A nanobody against a tail terminator from Coriobacteriia

The surface this nanobody covers is a group of strands and neighbouring loops on a tail terminator protein from Coriobacteriia. The strands carry many small or nonpolar side chains, while the loops include aromatic, polar and acidic ones.

Target sequence, possibly one domain of the protein: MVTFKEARDELYRRMAKVAEGFADLYPGVQAPKVYDGFPTSEPPFYIAVDSIVDTATMGGRAVPGAGKLDFTIHVLCFARHSDQATASATLLAYVDAVFNAVMADQRLAMSVDNSFPSIEAAGASGDSSKYHMAAASVGVQCSVFAKCPQKFREVMQ

Starting nanobody: QVQLQESGGGLVQAGGSLRLSCAASGSIGRILVMGWYRQAPGKEREFVAGIAFWGSTEYADSVKGRFTISRDNDTVYLQMNSLKPEDTAVYYCAASQWLRRFSNTRSFYWGQGTQVTVSS

This is the structural model for those sequences.
Amino acid sequence: MVTFKEARDELYRRMAKVAEGFADLYPGVQAPKVYDGFPTSEPPFYIAVDSIVDTATMGGRAVPGAGKLDFTIHVLCFARHSDQATASATLLAYVDAVFNAVMADQRLAMSVDNSFPSIEAAGASGDSSKYHMAAASVGVQCSVFAKCPQKFREVMQ
Amino acid sequence: QVQLQESGGGLVQAGGSLRLSCAASGSIGRILVMGWYRQAPGKEREFVAGIAFWGSTEYADSVKGRFTISRDNDTVYLQMNSLKPEDTAVYYCAASQWLRRFSNTRSFYWGQGTQVTVSS
């Protein structure tokens, strides 16, 4: 059985590694701070990987104790800059980085059978102030055929 | 912790107008979406209108053309025109520091609600 925590933590680990190598992957683009969950401050450039999964469902059971499990890990990308074009371009690089981190191994280190990134919402605005903000939510849609682990069956006997 | 305070509810005759306000405070991070939900007696809470920090808006079909949502920083407004008795409900302000679809209210903060009553 995959655990939700294993899939979520692997995605976080990848985003952290991407940020460490960001200058090589996206030359000239400001590297993001990567958060495990929601940021406790508002830095100008960040990627946050949600600490829990969302929309978890179990498809019709083919046999007792097993079925297709679908769930989503949400990733928030954020960029703030005084130049509008820079904020938007930086945000797109962050979204691209999330997509590439998923596409590098869609099984998320064998925690799921497949995963697919998609943009759930995105937008940019100036606050009539000196700064422009851009943000996007990327949903990483995970699927796995899950069955009760043997150890759980043994413990419950 | 984000605190939300609604105001502007009351009693109005059918065809009339009301303007709701909701101010958010105590947020450490940016509030990315704000919205309004309502709950009539004996019914489930339902989405009314929502707005993202960049100004994009979304409305329930039942209120399109009559209600207008707007936002000024961490204060959200709902202008309700051409009110009908079926608009009678408690209206709740909602906000999130995540970009959530308004159908997904996980991690939303909620106000205490303000009563809107539309008499026929």
């Amino acid at each position: 059985m995959v655990t939700f925590k294993e899939a979520r933590d692997e995605l976080y680990r990848r985003m952290a590694k991407v940020a460490e190598g960001f200058a090589d992957l996206y030359p000239g683009v400001q590297a993001p701070k990567v958060y495990d969950g929601f940021p406790t401050s508002e830095p100008p450039f960040y990627i946050a990987v949600d600490s829990i999964v969302d929309t978890a469902t179990m498809g019709g059971r083919a046999v007792p104790g097993a079925g297709k499990l679908d769930f989503t890990i949400h990733v928030l990308c954020f960029a703030r800059h005084s130049d509008q074009a820079t904020a938007s371009a930086t945000l797109l690089a962050y979204v691209d980085a999330v997509f590439n981190a998923v596409m590098a191994d869609q099984r998320l280190a064998m925690s799921v059978d497949n995963s697919f990134p998609s943009i759930e919402a995105a937008g940019a605005s100036g606050d009539s102030s000196k700064y422009h903000m851009a943000a996007a939510s990327v949903g990483v849609q995970c699927s796995v055929f899950a069955k009760c682990p043997q150890k759980f069956r043994e413990v419950m006997q | 912790q984000v605190q939300l305070q609604e105001s502007g509810g009351g009693l109005v005759q059918a065809g009339g107008s009301l303007r709701l306000s909701c101010a958010a405070s105590g947020s450490i991070g940016r509030i990315l979406v704000m919205g309004w939900y309502r709950q009539a007696p004996g019914k489930e809470r339902e989405f009314v209108a929502g707005i993202a920090f960049w100004g994009s808006t979304e409305y329930a079909d039942s209120v399109k053309g009559r209600f207008t949502i707007s936002r000024d920083n961490d204060t959200v407004y709902l202008q309700m025109n051409s009110l009908k008795p079926e608009d009678t409900a408690v209206y709740y302000c909602a906000a999130s520091q995540w970009l959530r679809r308004f159908s997904n209210t996980r991690s939303f903060y909620w106000g205490q609600g303000t009563q809107v009553t539309v008499s026929s």

Residues are numbered sequentially along each chain, not by an antibody scheme. Every structure and outcome here comes from computation, and none from laboratory measurement. Each variant mutates the running best and is compared with it, beginning with the starting nanobody.

The first variant combines I28V, R30T and R100K. In the binder's CDR1, Ile28 rests on target Ser41 and Arg30 on Met133, while Arg100 in CDR3 forms a salt bridge with target Asp50. The set is expected to help and becomes the running best. Val28 meets target Thr40, Thr30 keeps Met133 and adds hydrogen bonds to Glu42, one involving backbone, and Lys100 pairs with Asp50 and Asp54 while touching His74. The added polar contacts may explain the gain, though this variant cannot apportion credit.

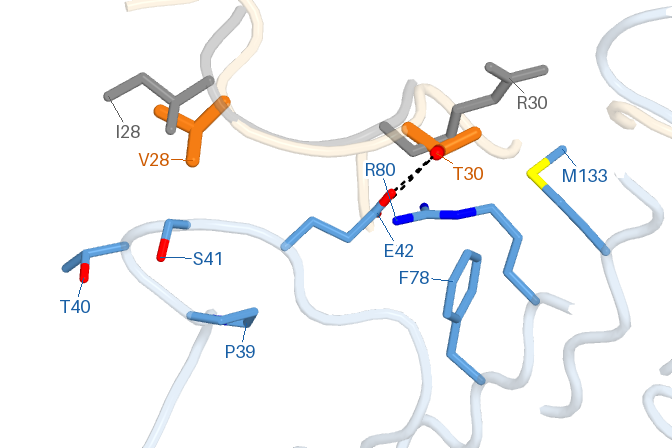
R30T and I28V near target Thr40, Ser41, Glu42 and Met133, with old side chains gray, new ones orange and target residues blue. Throughout, dashed lines are the polar contacts of just the one model drawn; the discussion ignores those that don't recur across predictions.

G29N, F53L and L99S span all three binding loops. Binder Gly29 grazes target Phe38 and Glu42, and Phe53 in CDR2 covers Ala124, Ser125 and Met133 through Ala135. Binder Leu99 lies on target Ala121 and Ala135 through Ser137, with a backbone hydrogen bond to the serine. Together the mutations are expected to hurt greatly. No reliable complex emerges, perhaps because two hydrophobic side chains shrink at once.

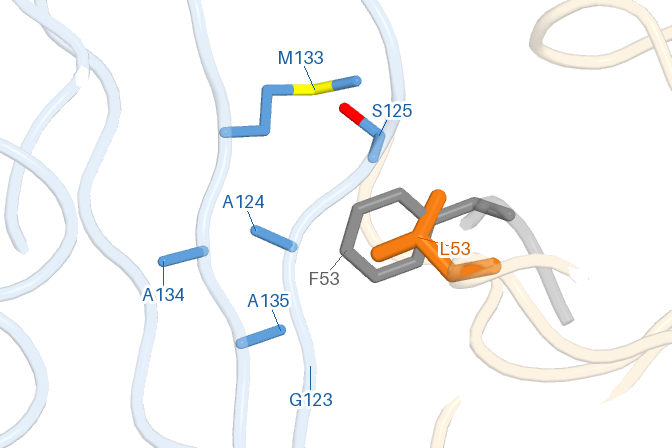
F53L beside target Ala124, Ser125, Met133 and Ala135.

L99K changes only the CDR3 leucine on those target alanines and Ser137. A large loss is expected, and the binder finds no dependable placement. Lysine probably brings a charge onto a mostly nonpolar patch that cannot compensate for the water it displaces.

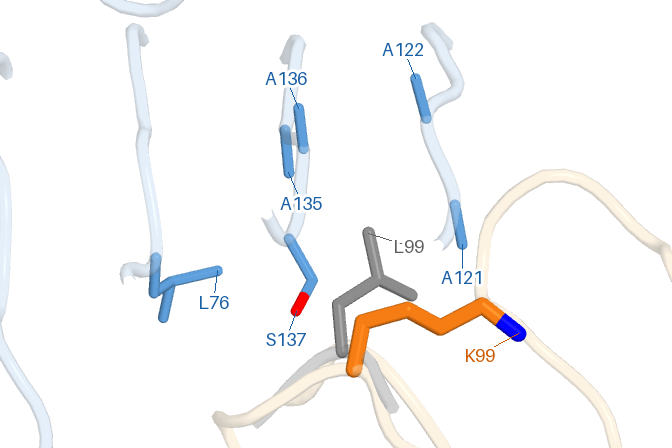
L99K with target Ala121, Ala135, Ala136 and Ser137.

L32A and K100I replace the binder leucine touching target Leu76 and the lysine paired with Asp50 and Asp54. This variant is expected to hurt. Neither new residue keeps a stable contact, and binder Phe53 loses target Ala124 and Ala134. Alanine seems too short and isoleucine cannot form salt bridges, so either could be responsible.

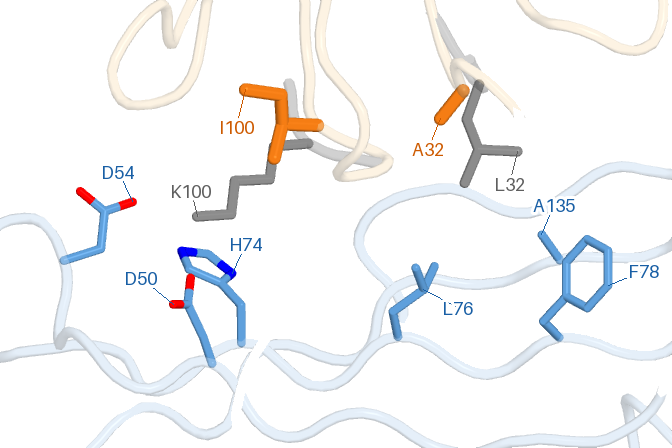
K100I and L32A near target Asp50, Asp54, His74 and Leu76.

T30R restores the starting residue where binder Thr30 hydrogen-bonds to target Glu42 and touches Met133. It is expected to hurt badly. Arginine forms a salt bridge with Glu42, but gives up the hydrogen bonds and approaches the target's positive Arg80, while binder Phe53 and Lys100 lose contacts. The salt bridge apparently cannot offset these costs, which suggests that Thr30 contributed to the first gain.

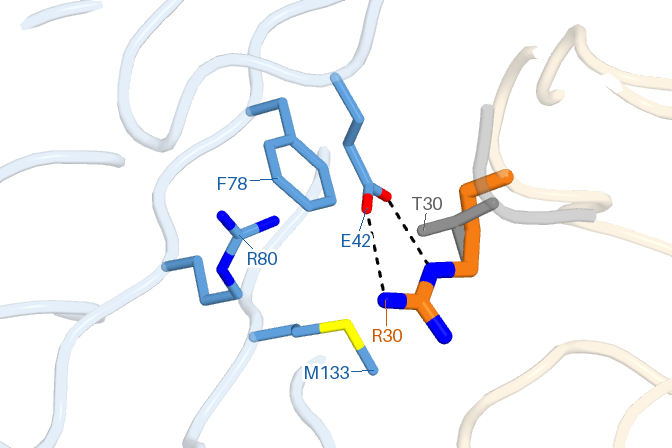
T30R among target Glu42, Arg80 and Met133.

G29S adds a side chain where the binder's glycine skims target Phe38 and Glu42. The mutation is expected to hurt. Ser29 hydrogen-bonds to Glu42, but binder Thr30 loses its own bonds to that glutamate and Val28 leaves target Thr40. The new bond seems to come at the price of a better loop arrangement.

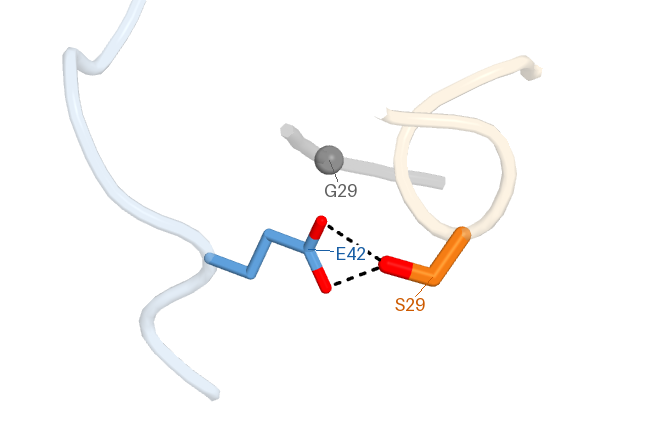
G29S beside target Glu42, with the old binder laid onto the new pose.

W98T replaces the CDR3 tryptophan that spans target Gly37, Phe38, Ala48, Asp50 and Leu76. Here the expected harm is large. Threonine reaches only Phe38, and binder Arg106 loses its salt bridge to target Asp54. The broad indole ring probably both covers this surface and positions the rest of the loop.

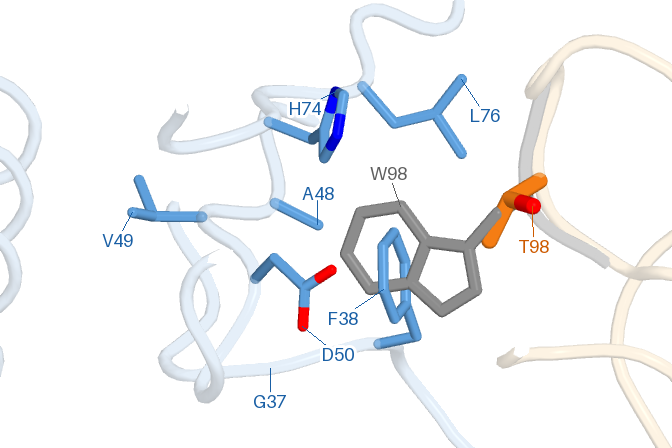
W98T with target Gly37, Phe38, Ala48, Asp50 and Leu76.

V28I, N104R and R106Q come next. Binder Val28 touches target Thr40, Asn104 hydrogen-bonds to Asp54 and His74, and Arg106 forms a salt bridge with Asp54. The combination is expected to hurt. Ile28 keeps Thr40, and Arg104 pairs with Asp54 and bonds to target Thr55, but Gln106 makes only glancing contact and binder Lys100 loses Asp54. Moving the positive charge may disturb the network around this aspartate.

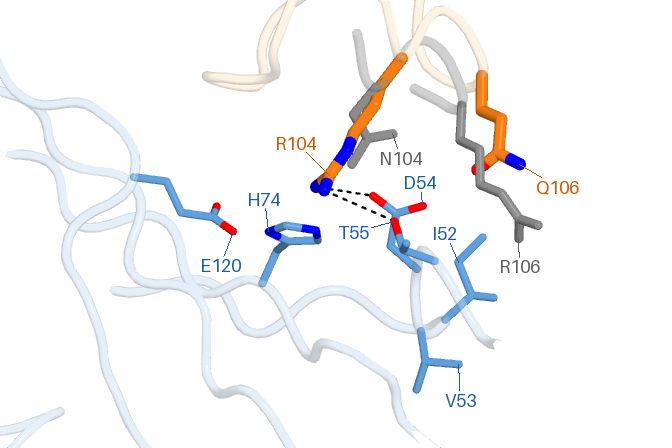
R106Q and N104R near target Ile52, Asp54, Thr55 and His74.

A52R and R101G alter a CDR2 alanine with no lasting target contact and a CDR3 arginine that brushes target Glu120. The pair is expected to help, and both mutations pass into the running best. Arg52 only skims target Ala121 and Gly101 holds no contact, so the contacts do not explain the gain.

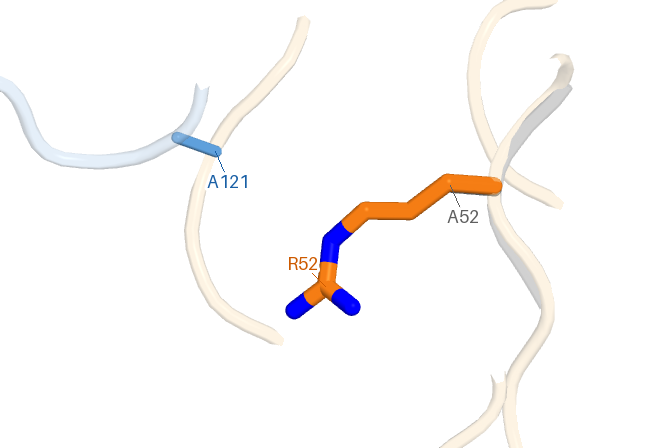
A52R beside target Ala121.

F53M, W54Q and L99R replace binder Phe53 and Leu99 on the target's strands, along with Trp54, which lies on target Ala122 and Gly123. They are expected to hurt severely. No trustworthy pose results. Losing both aromatic rings is a plausible cause, as is a charge at position 99, given the lysine result.

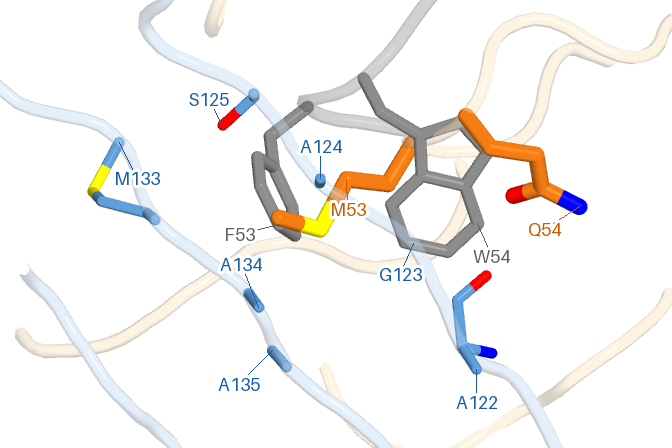
F53M and W54Q near target Ala122, Gly123, Ala124 and Met133.

T30D and L99I change the binder threonine bonded to target Glu42 and the leucine on Ala121 and Ala135 through Ser137. This pairing is expected to hurt. Asp30 forms a salt bridge with target Arg80 but sits near the like charge of Glu42, and Ile99 exchanges Ala121 and Ala136 for Leu76. With opposite charges flanking it, position 30 may be best left neutral, although the isoleucine could also account for the loss.

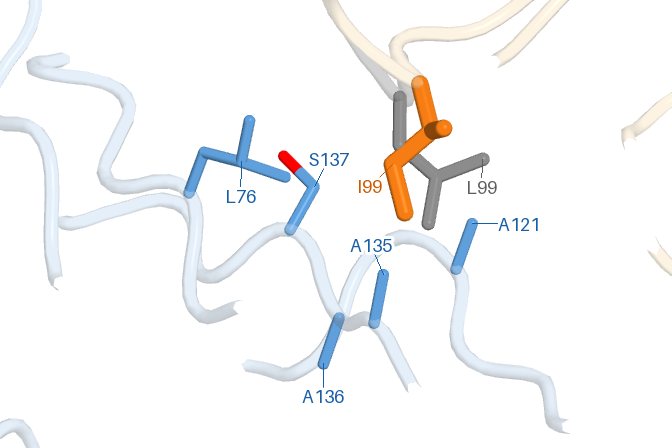
L99I with target Leu76, Ala121, Ala135 and Ser137.

W54V and W98L exchange the binder tryptophans, one on target Ala122 and Gly123 and the other around Phe38 and Leu76, for aliphatic residues. The expected loss is large. The complex has no convincing arrangement, suggesting that hydrophobicity alone cannot replace these wide rings.

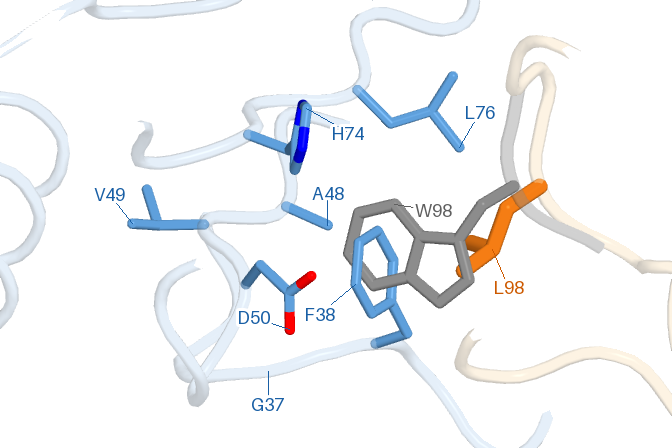
W98L near target Gly37, Phe38, Ala48 and Leu76.

L99I is then tested alone, at the binder leucine covering target Ala121 and Ala135 through Ser137. It is expected to hurt. Isoleucine keeps the backbone bond to Ser137 and gains Leu76, but again leaves Ala121 and Ala136, while binder Trp98 loses target Gly37. Branching closer to the backbone probably fits this patch less well.

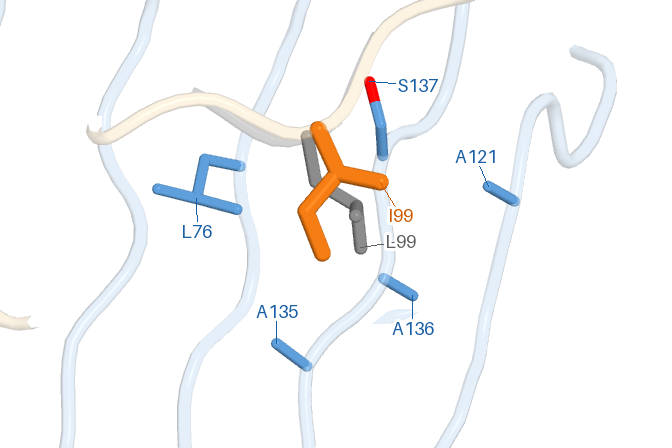
L99I among target Leu76, Ala121, Ala136 and Ser137.

T30R returns with K100R and N104S. In the running best, binder Thr30 bonds to target Glu42, Lys100 meets Asp50 and His74, and Asn104 bonds to Asp54. The three are expected to hurt. Arg100 reaches both aspartates, but Ser104 scarcely meets Asp54, and Arg30 again lies near target Arg80. Its earlier solo result makes Arg30 a likely contributor.

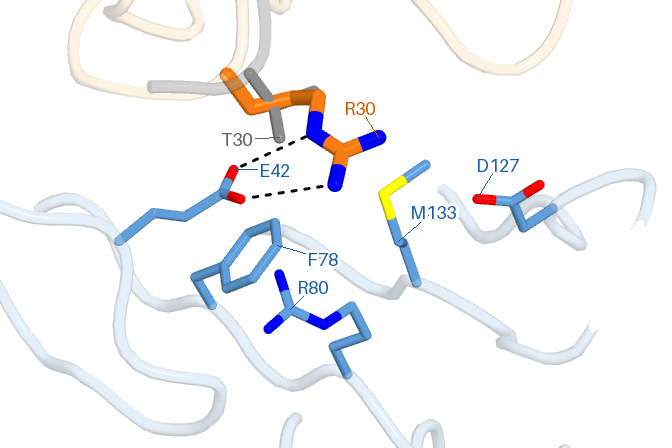
T30R near target Glu42, Arg80 and Met133.

W54L puts leucine in place of the binder ring on target Ala122 and Gly123. This is expected to hurt considerably. Leucine leaves both residues for target Ala124 and Ser125. Alanine and glycine leave the strand's backbone exposed, which probably suits a flat ring better than a branched chain.

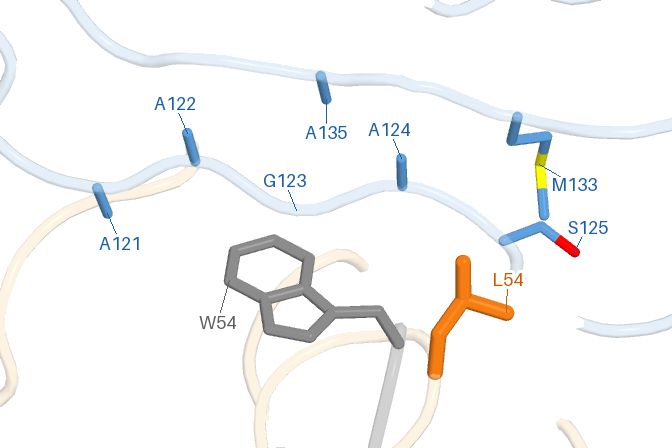
W54L along target Ala122, Gly123, Ala124 and Ser125.

Q97I and W98T change neighbouring binder residues, the glutamine on target Phe38 and the tryptophan reaching from Gly37 to Leu76. The variant is expected to hurt. Both new residues touch only Phe38, and binder Thr30 loses its bonds to target Glu42. The missing ring is again a likely cause. The loss is milder than with W98T alone, but the running best has since changed, so Ile97 cannot be credited.

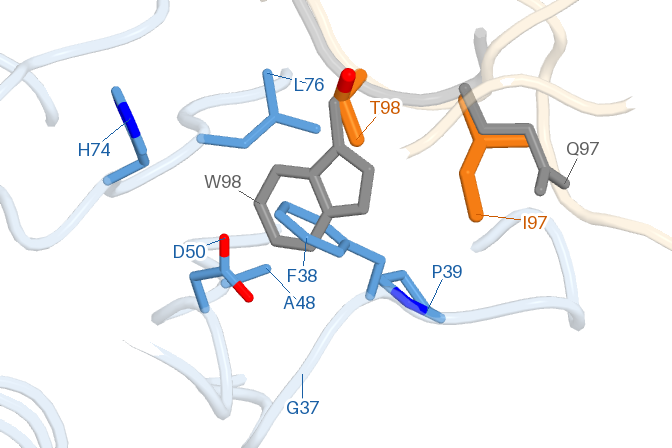
W98T and Q97I near target Gly37, Phe38, Asp50 and Leu76.

W54R substitutes arginine for the binder tryptophan over target Ala122 and Gly123. Substantial harm is expected. Arginine touches only target Ser125, and binder Phe53 gains Gly123 while losing Ala134. Like leucine, it seems unable to cover the flat stretch beneath the indole.

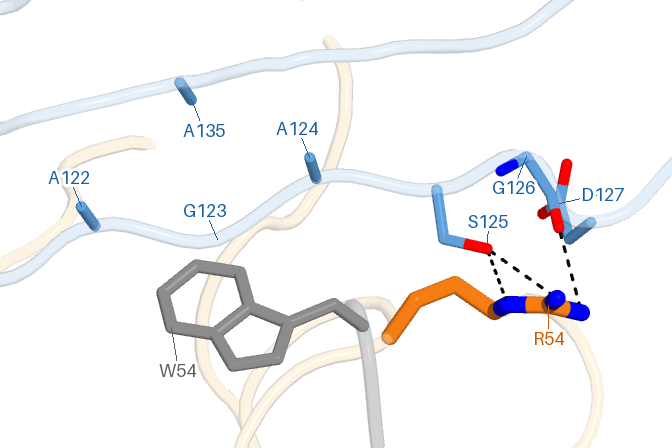
W54R beside target Ala122, Gly123 and Ser125.

V33L lengthens a CDR1 residue that has no persistent contact with the target. It is expected to help and is kept. Leu33 makes no such contact either, so any benefit is presumably indirect, perhaps through packing within the nanobody.

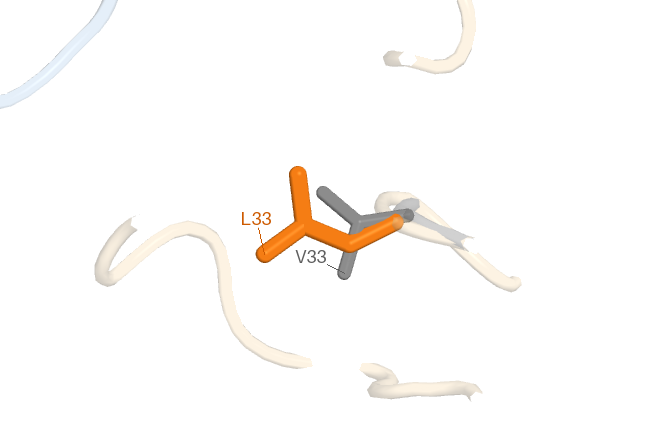
V33L, with no target residue close enough to be drawn.

This last variant is the best overall, carrying I28V, R30T, V33L, A52R, R100K and R101G. Its interface is predicted with confidence, and it is expected to improve greatly on the start.

Final nanobody: QVQLQESGGGLVQAGGSLRLSCAASGSVGTILLMGWYRQAPGKEREFVAGIRFWGSTEYADSVKGRFTISRDNDTVYLQMNSLKPEDTAVYYCAASQWLKGFSNTRSFYWGQGTQVTVSS

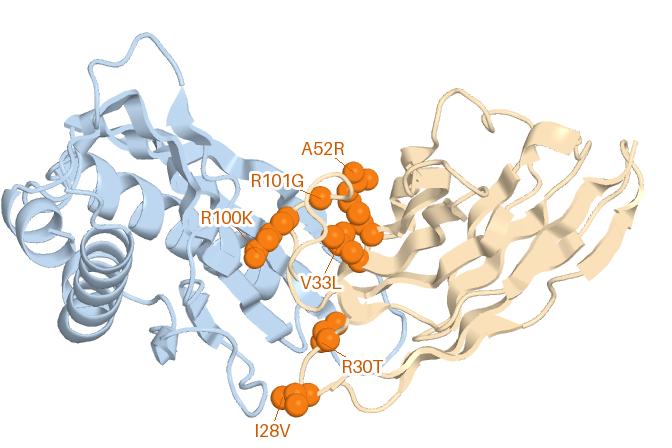
The final complex, with the target pale blue, the binder pale orange and side chains that differ from the start as orange spheres.

For this target, the predictions favor broad rings and well-fitted nonpolar side chains on the strands. Binder Trp54 covers target Ala122 and Gly123, Trp98 spans Phe38 and Leu76, and Leu99 fits the alanines near Ser137, each supported by single mutations. Position 30 favors neutral, hydrogen-bonding threonine beside target Glu42, with glycine before it. The evidence is weaker for binder residues changed only in combinations: Phe53 on target Met133, Leu32 on Leu76, and Lys100, Asn104 and Arg106, which offer positive charge or hydrogen bonds to the Asp50 and Asp54 region. The predictions disfavor replacing either tryptophan, putting a charge at binder position 30 or 99, and gaining one polar contact at the expense of its neighbours.